# Reading a three-helix minibinder against carbon monoxide dehydrogenase, one replacement at a time

The target is carbon monoxide dehydrogenase, an enzyme that oxidizes carbon monoxide to carbon dioxide; the chain shown may be only one domain of it.

Target sequence: MAAGDYFRPDGAKKTHGEALSGMDFGGRYLFGARRGDVWGALNDTDILRAVIPGCEYIAWTGPHTLDLSIRVHLGLVRPVFAGDLTLSNVRPAESYTLAGRGRGGVLGLAQGAADITLADAEGGTLLVFAAAGKADGGVMRLGRALIGRSAQRVIDGFFESIGREMGAGVTALSPPEPSADFDQTFKN

Starting binder, a 67-residue minibinder: GLQGVAEKMLARMVRALDENDDHESFVAAFEKTRDEAMAELRAQGGTEEEQKLLQKNYELMHRIFLN

The two are predicted to dock like this:
């Protein structure tokens, strides 16, 4: 079983549908604001810079593209994770797909995508997001450490901070099915 | 210096994550990387305080990457 029976020689990735699920995330949040205001906040780079931990720079580079940089604190070293984001399938104040790539130097590469939807709901706007990503081992491990046992709290905190920056209350709605959805941080 | 050694240590630890596939081999590779980084620091004349800082940084990286 020597060479290449699962993999192409040129490094092109052989895919099996279920093997690509990687790290998956999701959440539901009720914002005490109208959809247009929530939409504006999600696309406000001043708000995003304030709420993304370690973000040193985020700016639009085109009508549907952003660049950003995040400083990761690993004690004596603080590498910069540089990335770009592309918005697609944009329906203003309703939904969009966010696709991203990141370069963390020695940490490696990452990429991911998220679907975000906004809908009217009792008390304001229901935001639902679903995201998936993959990364080189170092970035993946760093991401799992940040997401680990407290992954939902970190994600909740991000949306709660957006609410604070825009002046709206945010309620994280009940977590995904806890018996099936969490992979415990005790597993690698 | 201390910073440069720590950067090399990070790079080697990340490579170990790519080159190994079970917990025991990760730990062994990480410990080897720590020992190599400490030896490099000492060879550069690193002080006892700098060695303690490097060890502390290794422990942080270990928690991040293996927990």
């Amino acid at each position: 079983m020597a060479a290449g029976d699962y993999f192409r020689p040129d490094g092109a990735k052989k895919t099996h549908g279920e093997a690509l699920s990687g790290m998956d995330f999701g959440g539901r949040y009720l914002f005490g604001a109208r959809r247009g205001d929530v939409w504006g906040a999600l696309n406000d780079t001043d708000i995003l810079r304030a709420v993304i931990p370690g973000c040193e720079y985020i700016a639009w580079t085109g009508p549907h593209t952003l660049d950003l940089s995040i400083r990761v604190h690993l004690g004596l070293v603080r590498p910069v994770f540089a990335g770009d984001l592309t918005l697609s399938n944009v329906r203003p104040a309703e939904s969009y797909t966010l696709a991203g790539r990141g370069r963390g130097g020695v940490l490696g590469l990452a990429q991911g995508a998220a679907d975000i939807t906004l809908a009217d709901a009792e008390g304001g706007t229901l935001l639902v997001f679903a995201a998936a990503g993959k990364a080189d081992g170092g970035v993946m491990r760093l991401g799992r450490a940040l997401i680990g046992r407290s992954a939902q709290r970190v994600i909740d905190g991000f949306f709660e901070s957006i609410g604070r920056e825009m002046g709206a209350g945010v309620t994280a709605l009940s977590p995904p099915e806890p018996s099936a959805d969490f992979d415990q941080t005790f597993k690698n | 210096g201390l910073q440069g050694v720590a950067e090399k240590m990070l790079a080697r630890m990340v490579r170990a994550l790519d080159e190994n596939d079970d917990h025991e081999s990760f730990v062994a590779a990480f410990e080897k990387t720590r020992d190599e980084a400490m030896a490099e620091l000492r060879a550069q004349g690193g002080t006892e305080e700098e060695q303690k800082l490097l060890q502390k940084n290794y422990e942080l990286m270990h928690r991040i990457f293996l927990n």

Structures and outcomes alike were computed from models and their interface scores; nothing here was measured in an experiment.

The site on the target is mostly greasy. One part is a loop running through Leu74, Gly75, Leu76, Val77 and Pro79, with Val106 and Leu107 beside it. The other is a helical stretch containing Gly138, Arg141, Leu142 and Ala145, where Arg141 brings a positive charge.

The binder meets this surface with helices 1 and 3, plus one residue from helix 2. On helix 1, Leu2 and Ala6 sat against the target's Leu76, while the side chain of Gln3 hydrogen-bonded to that residue's backbone. Glu7 lay against Val77, and Leu10 filled the space between Leu74, Val77, Val106 and Leu107. Ala11 touched Val106, Val14 touched Leu107, and Leu17 rested on Arg141. Phe26 of helix 2 also lay on Arg141.

On helix 3, the side chain of Asn57 hydrogen-bonded to the backbone of the target's Leu74 and Leu76. Leu60 contacted Leu74, Met61 contacted Val77, and Ile64 contacted Leu142. Phe65 covered Gly138, and its backbone hydrogen-bonded to Arg141.

Each mutant below was built from the best design so far and compared with it.

## 1. Alanine 11 to threonine

The first mutant changed alanine 11 to threonine, in the middle of helix 1. Predicted affinity hardly moved, so the starting design was kept. Ala11 had been resting on the target's Val106, and Thr11 did the same. The added bulk and hydroxyl group brought no new contact, which probably explains the flat result.

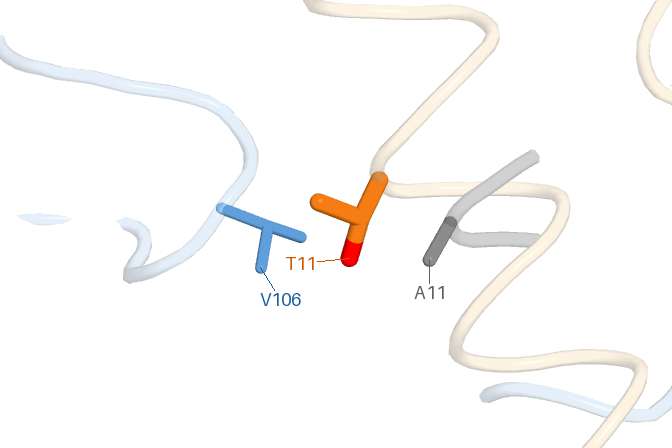
Alanine 11 to threonine beside the target's Val106, with the old side chain in gray, the new one in orange and the target's residues in blue. These views use one predicted model apiece and draw its polar contacts as dashes; the text follows the consensus of the predictions, so the two can differ.

## 2. Phenylalanine 26 to glutamate

Here phenylalanine 26 on helix 2 became glutamate. The replacement was expected to help, and it was carried forward. Phe26 had lain against the target's Arg141 without answering its charge. Glu26 formed a salt bridge with that arginine, and the pairing of opposite charges likely accounts for the gain. A contact between the binder's Asn57 and the target's Gly75 was lost along the way.

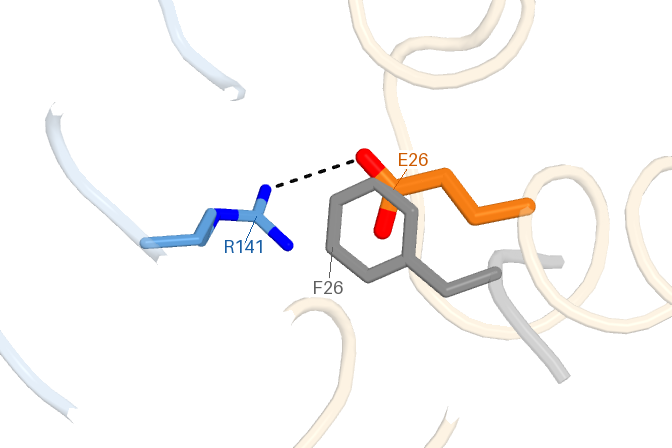
Phenylalanine 26 to glutamate, shown with the target's Arg141.

## 3. Leucine 17 to lysine

Leucine 17, near the end of helix 1, was changed to lysine. This was expected to hurt, and the best design so far stayed in place. Leu17 had offered the target's Arg141 a neutral, greasy surface. Lys17 still touched Arg141, but it put a second positive charge there, which probably disturbed the area. The salt bridge from Glu26 disappeared, as did the backbone hydrogen bond from Phe65 to Arg141 and the contact between Val14 and the target's Leu107.

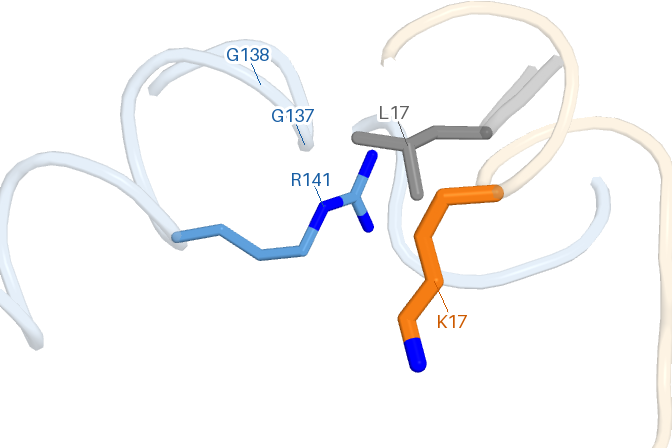
Leucine 17 to lysine, shown with the target's Gly137, Gly138 and Arg141.

## 4. Isoleucine 64 to tryptophan

This mutant carried tryptophan in place of isoleucine 64 on helix 3. Predicted affinity fell, and the replacement was dropped. Ile64 had nestled against the target's Leu142 and Ala145. Trp64 kept both neighbors and also reached Leu74 and Leu146, so the contacts alone do not explain the loss. One possibility is that so large a side chain fits only at a cost elsewhere.

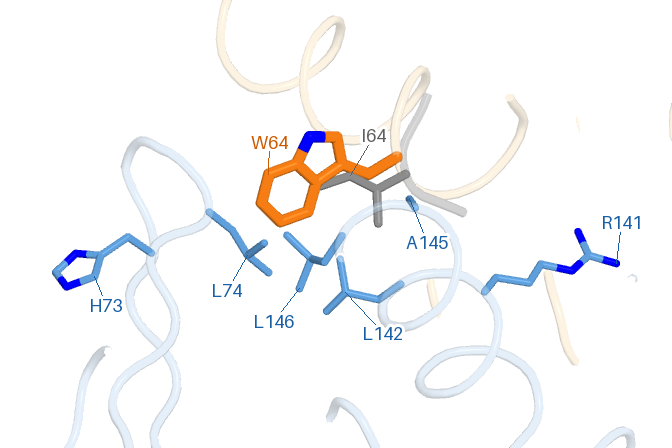
Isoleucine 64 to tryptophan, shown with the target's His73, Leu74, Arg141, Leu142, Ala145 and Leu146.

## 5. Aspartate 18 to threonine

Aspartate 18, at the edge of the interface on helix 1, was replaced by threonine. No real change in binding was predicted, and the best design so far stood. Asp18 had made only marginal contact with the target's Gly137, and Thr18 made no lasting contact at all. With so little at stake, a neutral outcome is unsurprising.

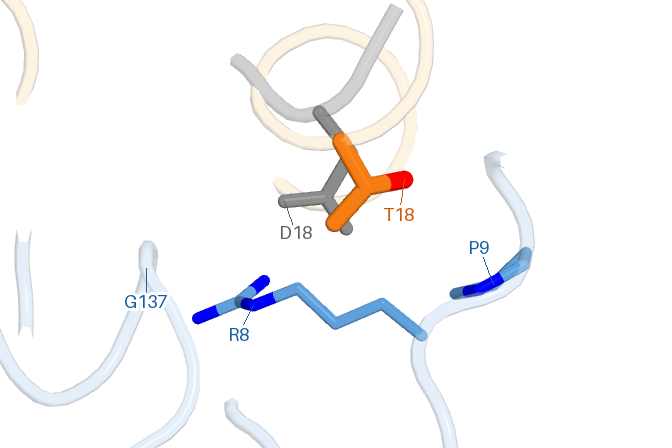
Aspartate 18 to threonine, shown with the target's Arg8, Pro9 and Gly137.

## 6. Leucine 10 to glycine, with leucine 54 to phenylalanine

Two replacements came together: leucine 10 to glycine on helix 1, and leucine 54 to phenylalanine on helix 3. Predicted affinity fell steeply, and neither was kept. Leu10 had been buried among the target's Leu74, Val77, Val106 and Leu107, whereas Leu54 had only grazed Leu76. The model could not place either new residue reliably. Glycine has no side chain to fill a greasy pocket, which may be much of the problem, but the pair was never separated.

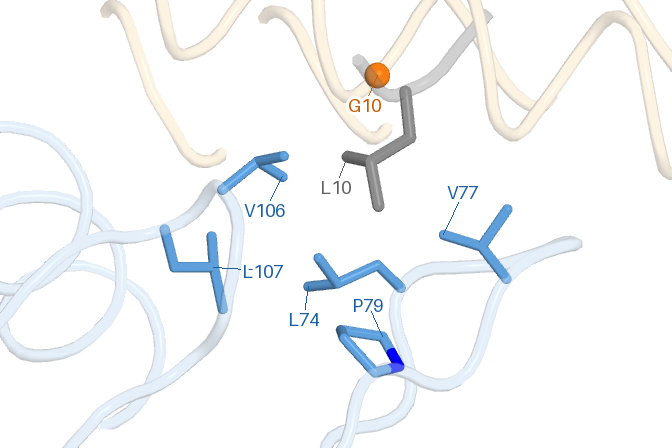
Leucine 10 to glycine, shown with the target's Leu74, Val77, Pro79, Val106 and Leu107.

## 7. Alanine 11 to valine, with asparagine 57 to glutamine

This mutant combined alanine 11 to valine with asparagine 57 to glutamine. The predicted effect was close to nil, so the best design so far was unchanged. Val11 stayed against the target's Val106, as alanine had. Asn57 had been hydrogen-bonding to the backbone of Leu76; the side chain of Gln57 did that and also bonded to the backbone of Leu74, while touching Gly75. Against this, Leu10 lost its contact with Leu74. Glutamine carries the same amide group as asparagine, which may be why the swap was tolerated.

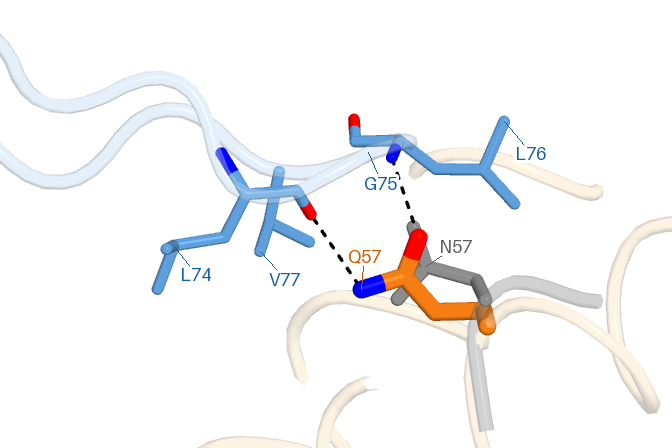
Asparagine 57 to glutamine, shown with the target's Leu74, Gly75, Leu76 and Val77.

## 8. Asparagine 57 to isoleucine

At the same position, asparagine 57 became isoleucine. This was expected to hurt badly, and it was rejected. Ile57 still rested on the target's Leu76, but the hydrogen bond to that residue's backbone was gone, and the binder's Ala6 lost its own contact with Leu76. Isoleucine's side chain cannot hydrogen-bond, so the likely cost is a backbone polar group on the target left without its partner.

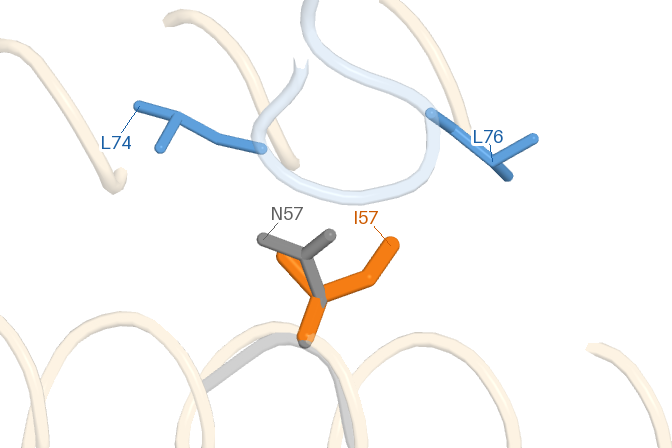
Asparagine 57 to isoleucine, with the old binder laid onto the new pose, shown with the target's Leu74 and Leu76.

## 9. Phenylalanine 65 to leucine

Phenylalanine 65, toward the end of helix 3, was changed to leucine. Predicted affinity dropped, and phenylalanine was retained. Phe65 had covered the target's Gly138 and Arg141 while its backbone hydrogen-bonded to Arg141. Leu65 preserved the backbone bond but lost the side-chain packing. The smaller, non-aromatic side chain probably covers this surface less well.

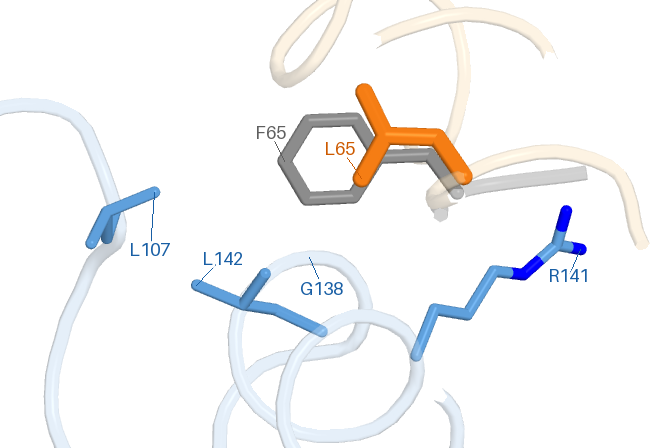
Phenylalanine 65 to leucine, shown with the target's Leu107, Gly138, Arg141 and Leu142.

## 10. Phenylalanine 65 to proline

Proline was then put in place of phenylalanine 65. The model predicted a large loss of affinity, and the best design so far remained. Where Phe65 had both packed and hydrogen-bonded through its backbone, Pro65 could not be positioned with any confidence. Proline tends to disrupt helices, so the damage may extend beyond the missing aromatic ring.

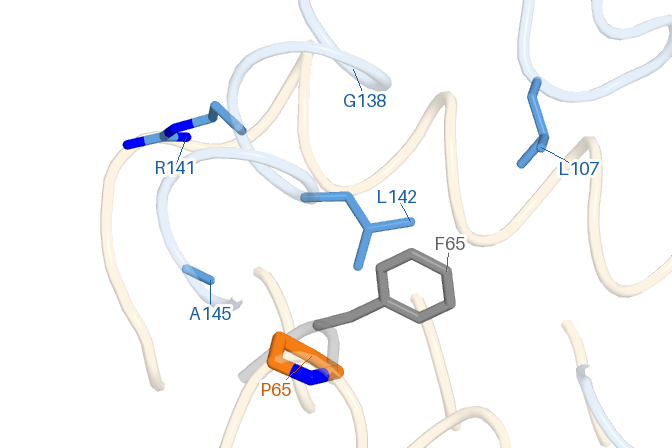
Phenylalanine 65 to proline, shown with the target's Leu107, Gly138, Arg141, Leu142 and Ala145.

## 11. Phenylalanine 65 to methionine

Another mutant had methionine in place of phenylalanine 65. It was expected to bind less well, and it was set aside. Met65 shifted to the target's Leu142, giving up Gly138, Arg141 and the backbone hydrogen bond. Some contacts appeared nearby: the side chain of the binder's Asp18 hydrogen-bonded to the backbone of Gly137 and Gly138, and Ile64 reached Leu146. These apparently did not make up for the lost aromatic packing and backbone bond.

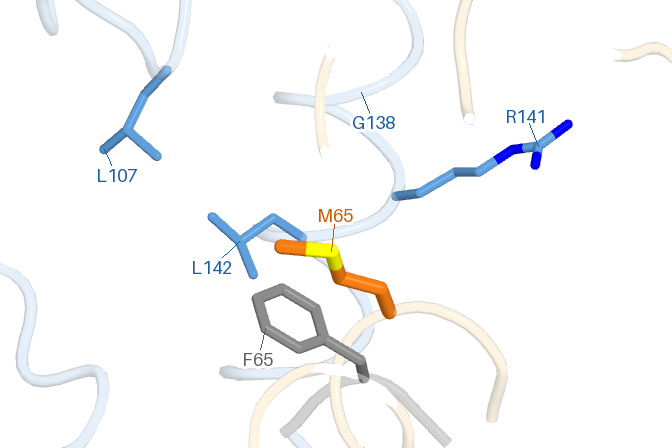
Phenylalanine 65 to methionine, shown with the target's Leu107, Gly138, Arg141 and Leu142.

## 12. Isoleucine 64 to methionine

Isoleucine 64 was replaced by methionine. The prediction was a near tie, so isoleucine stayed. Met64 held on to the target's Leu142 and Ala145 and added Leu74 and Leu146, while the binder's Asn57 regained Gly75. Methionine is greasy like isoleucine and much less bulky than tryptophan, which may be why it was tolerated. The extra contacts brought no visible benefit.

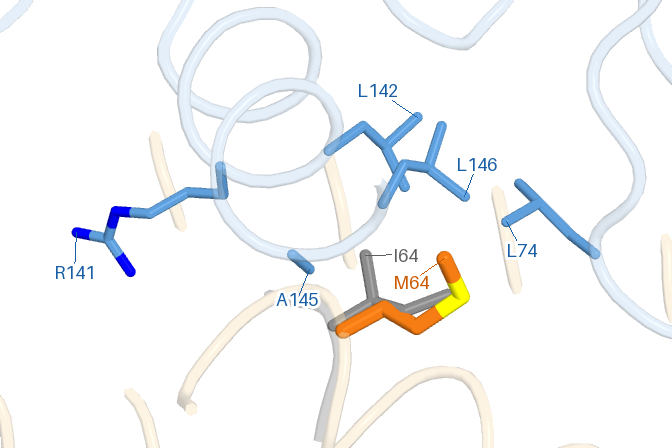
Isoleucine 64 to methionine, shown with the target's Leu74, Arg141, Leu142, Ala145 and Leu146.

## 13. Leucine 17 to aspartate, with glutamate 26 to lysine

This double mutant changed leucine 17 to aspartate and glutamate 26 to lysine. Predicted affinity fell sharply, and both were discarded. Asp17 formed a salt bridge with the target's Arg141, but Lys26 replaced the earlier salt bridge with a like charge close to that arginine. Repulsion there is a plausible part of the loss, though the two effects cannot be told apart. Farther away, Gln3 lost its hydrogen bond to the backbone of Leu76, and Leu10 lost Leu74, while Met61 gained it.

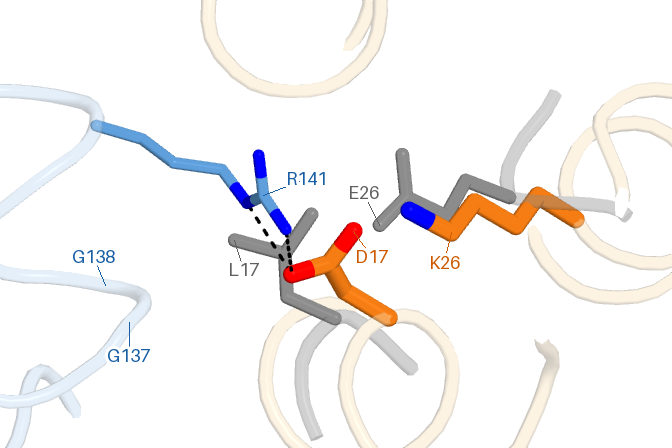
Leucine 17 to aspartate and glutamate 26 to lysine, shown with the target's Gly137, Gly138 and Arg141.

## 14. Asparagine 57 to histidine

Asparagine 57 was changed to histidine. Little difference in affinity was predicted, and asparagine was kept. The side chain of His57 hydrogen-bonded to the backbone of the target's Leu74 and Leu76 and also touched Gly75 and Val77. Met61 picked up Leu74 just as Leu10 let go of it. Like glutamine, histidine is polar and can hydrogen-bond, which probably explains why it was accepted where isoleucine was not.

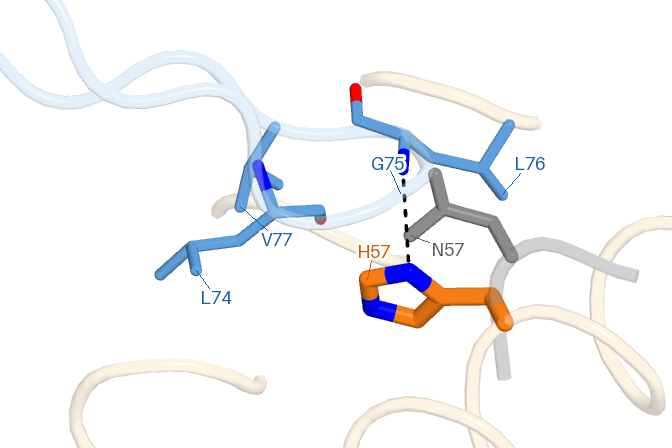
Asparagine 57 to histidine, shown with the target's Leu74, Gly75, Leu76 and Val77.

## 15. Leucine 53 to phenylalanine, with phenylalanine 65 to alanine

Two helix 3 residues changed at once: leucine 53 to phenylalanine and phenylalanine 65 to alanine. The pair was expected to hurt severely, and the best design so far was left alone. Leu53 had barely met the target's Leu76, while Phe65 had been a main contact for Gly138 and Arg141. Neither new residue could be placed confidently. Alanine is too small to replace the aromatic ring, a likely contributor, but the share due to Phe53 is unknown.

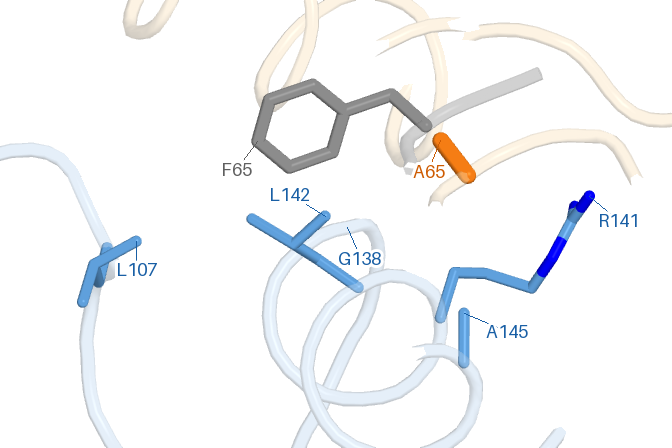
Phenylalanine 65 to alanine, shown with the target's Leu107, Gly138, Arg141, Leu142 and Ala145.

## 16. Leucine 10 to phenylalanine, with isoleucine 64 to valine

This mutant paired leucine 10 to phenylalanine with isoleucine 64 to valine. Predicted affinity rose, and both replacements were carried forward. Phe10 kept all of leucine's neighbors on the target, Leu74, Val77, Val106 and Leu107, and added Pro79. Val64 stayed on Leu142 and Ala145 despite being smaller, and the binder's Val14 gained Val106. The larger ring at position 10 may fill the greasy pocket better, but the pair was not tested apart.

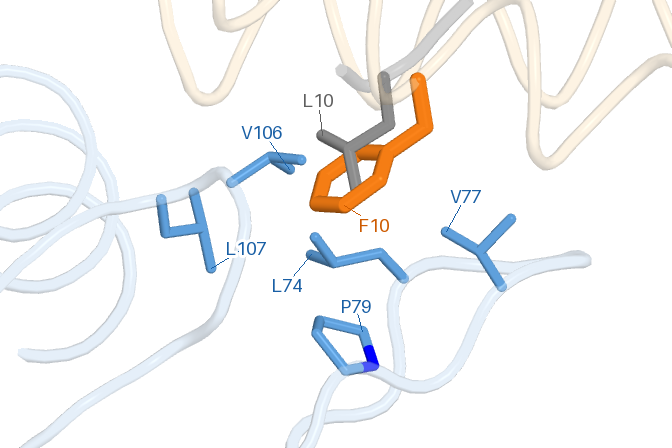
Leucine 10 to phenylalanine, shown with the target's Leu74, Val77, Pro79, Val106 and Leu107.

## 17. Methionine 61 to leucine

Methionine 61 on helix 3 became leucine. The replacement was expected to help, and it joined the best design so far. Met61 had sat against the target's Val77; Leu61 turned to Leu74 instead, and Asn57 regained Gly75. Both side chains are greasy and similar in size, so the contacts give only a partial account of the gain.

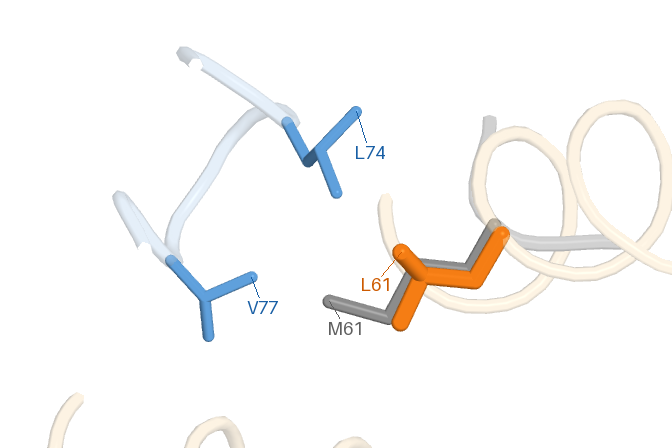
Methionine 61 to leucine, shown with the target's Leu74 and Val77.

## The final design

The overall best design carries phenylalanine 10, glutamate 26, leucine 61 and valine 64. Its predicted affinity is far better than that of the starting binder, and its modelled interface is confident.

Final binder: GLQGVAEKMFARMVRALDENDDHESEVAAFEKTRDEAMAELRAQGGTEEEQKLLQKNYELLHRVFLN

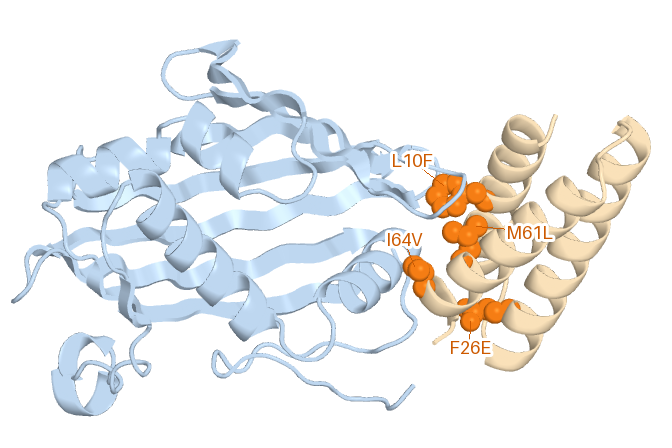
The whole final complex, with the target in pale blue, the binder in pale orange and the side chains that differ from the start as orange spheres.

## What this target wants from a binder

The predictions favor a greasy core with a few well-placed polar contacts. Position 10 faces the target's Val77, Pro79, Val106 and Leu107 and seems to want a large hydrophobic side chain. Phenylalanine did well and glycine badly, though each arrived with a second replacement.

Position 65 favors phenylalanine. Leucine and methionine were predicted to be worse, proline much worse, and alanine much worse in a pair. Position 64 suits a medium-sized greasy residue: isoleucine and methionine were about equal, valine was fine alongside phenylalanine 10, and tryptophan was expected to hurt. At position 61, leucine was preferred to methionine.

Position 57 needs a side chain that can hydrogen-bond to the target's loop backbone. Asparagine and histidine served about equally, as did glutamine in a pair, while isoleucine was predicted to be costly.

Around the target's Arg141, the predictions favor glutamate at 26 and leucine at 17. Added positive charge is best avoided: lysine at 17 was expected to hurt, and lysine at 26 appeared in a much worse pair. Positions 11 and 18 look more forgiving, since the replacements tried there changed little.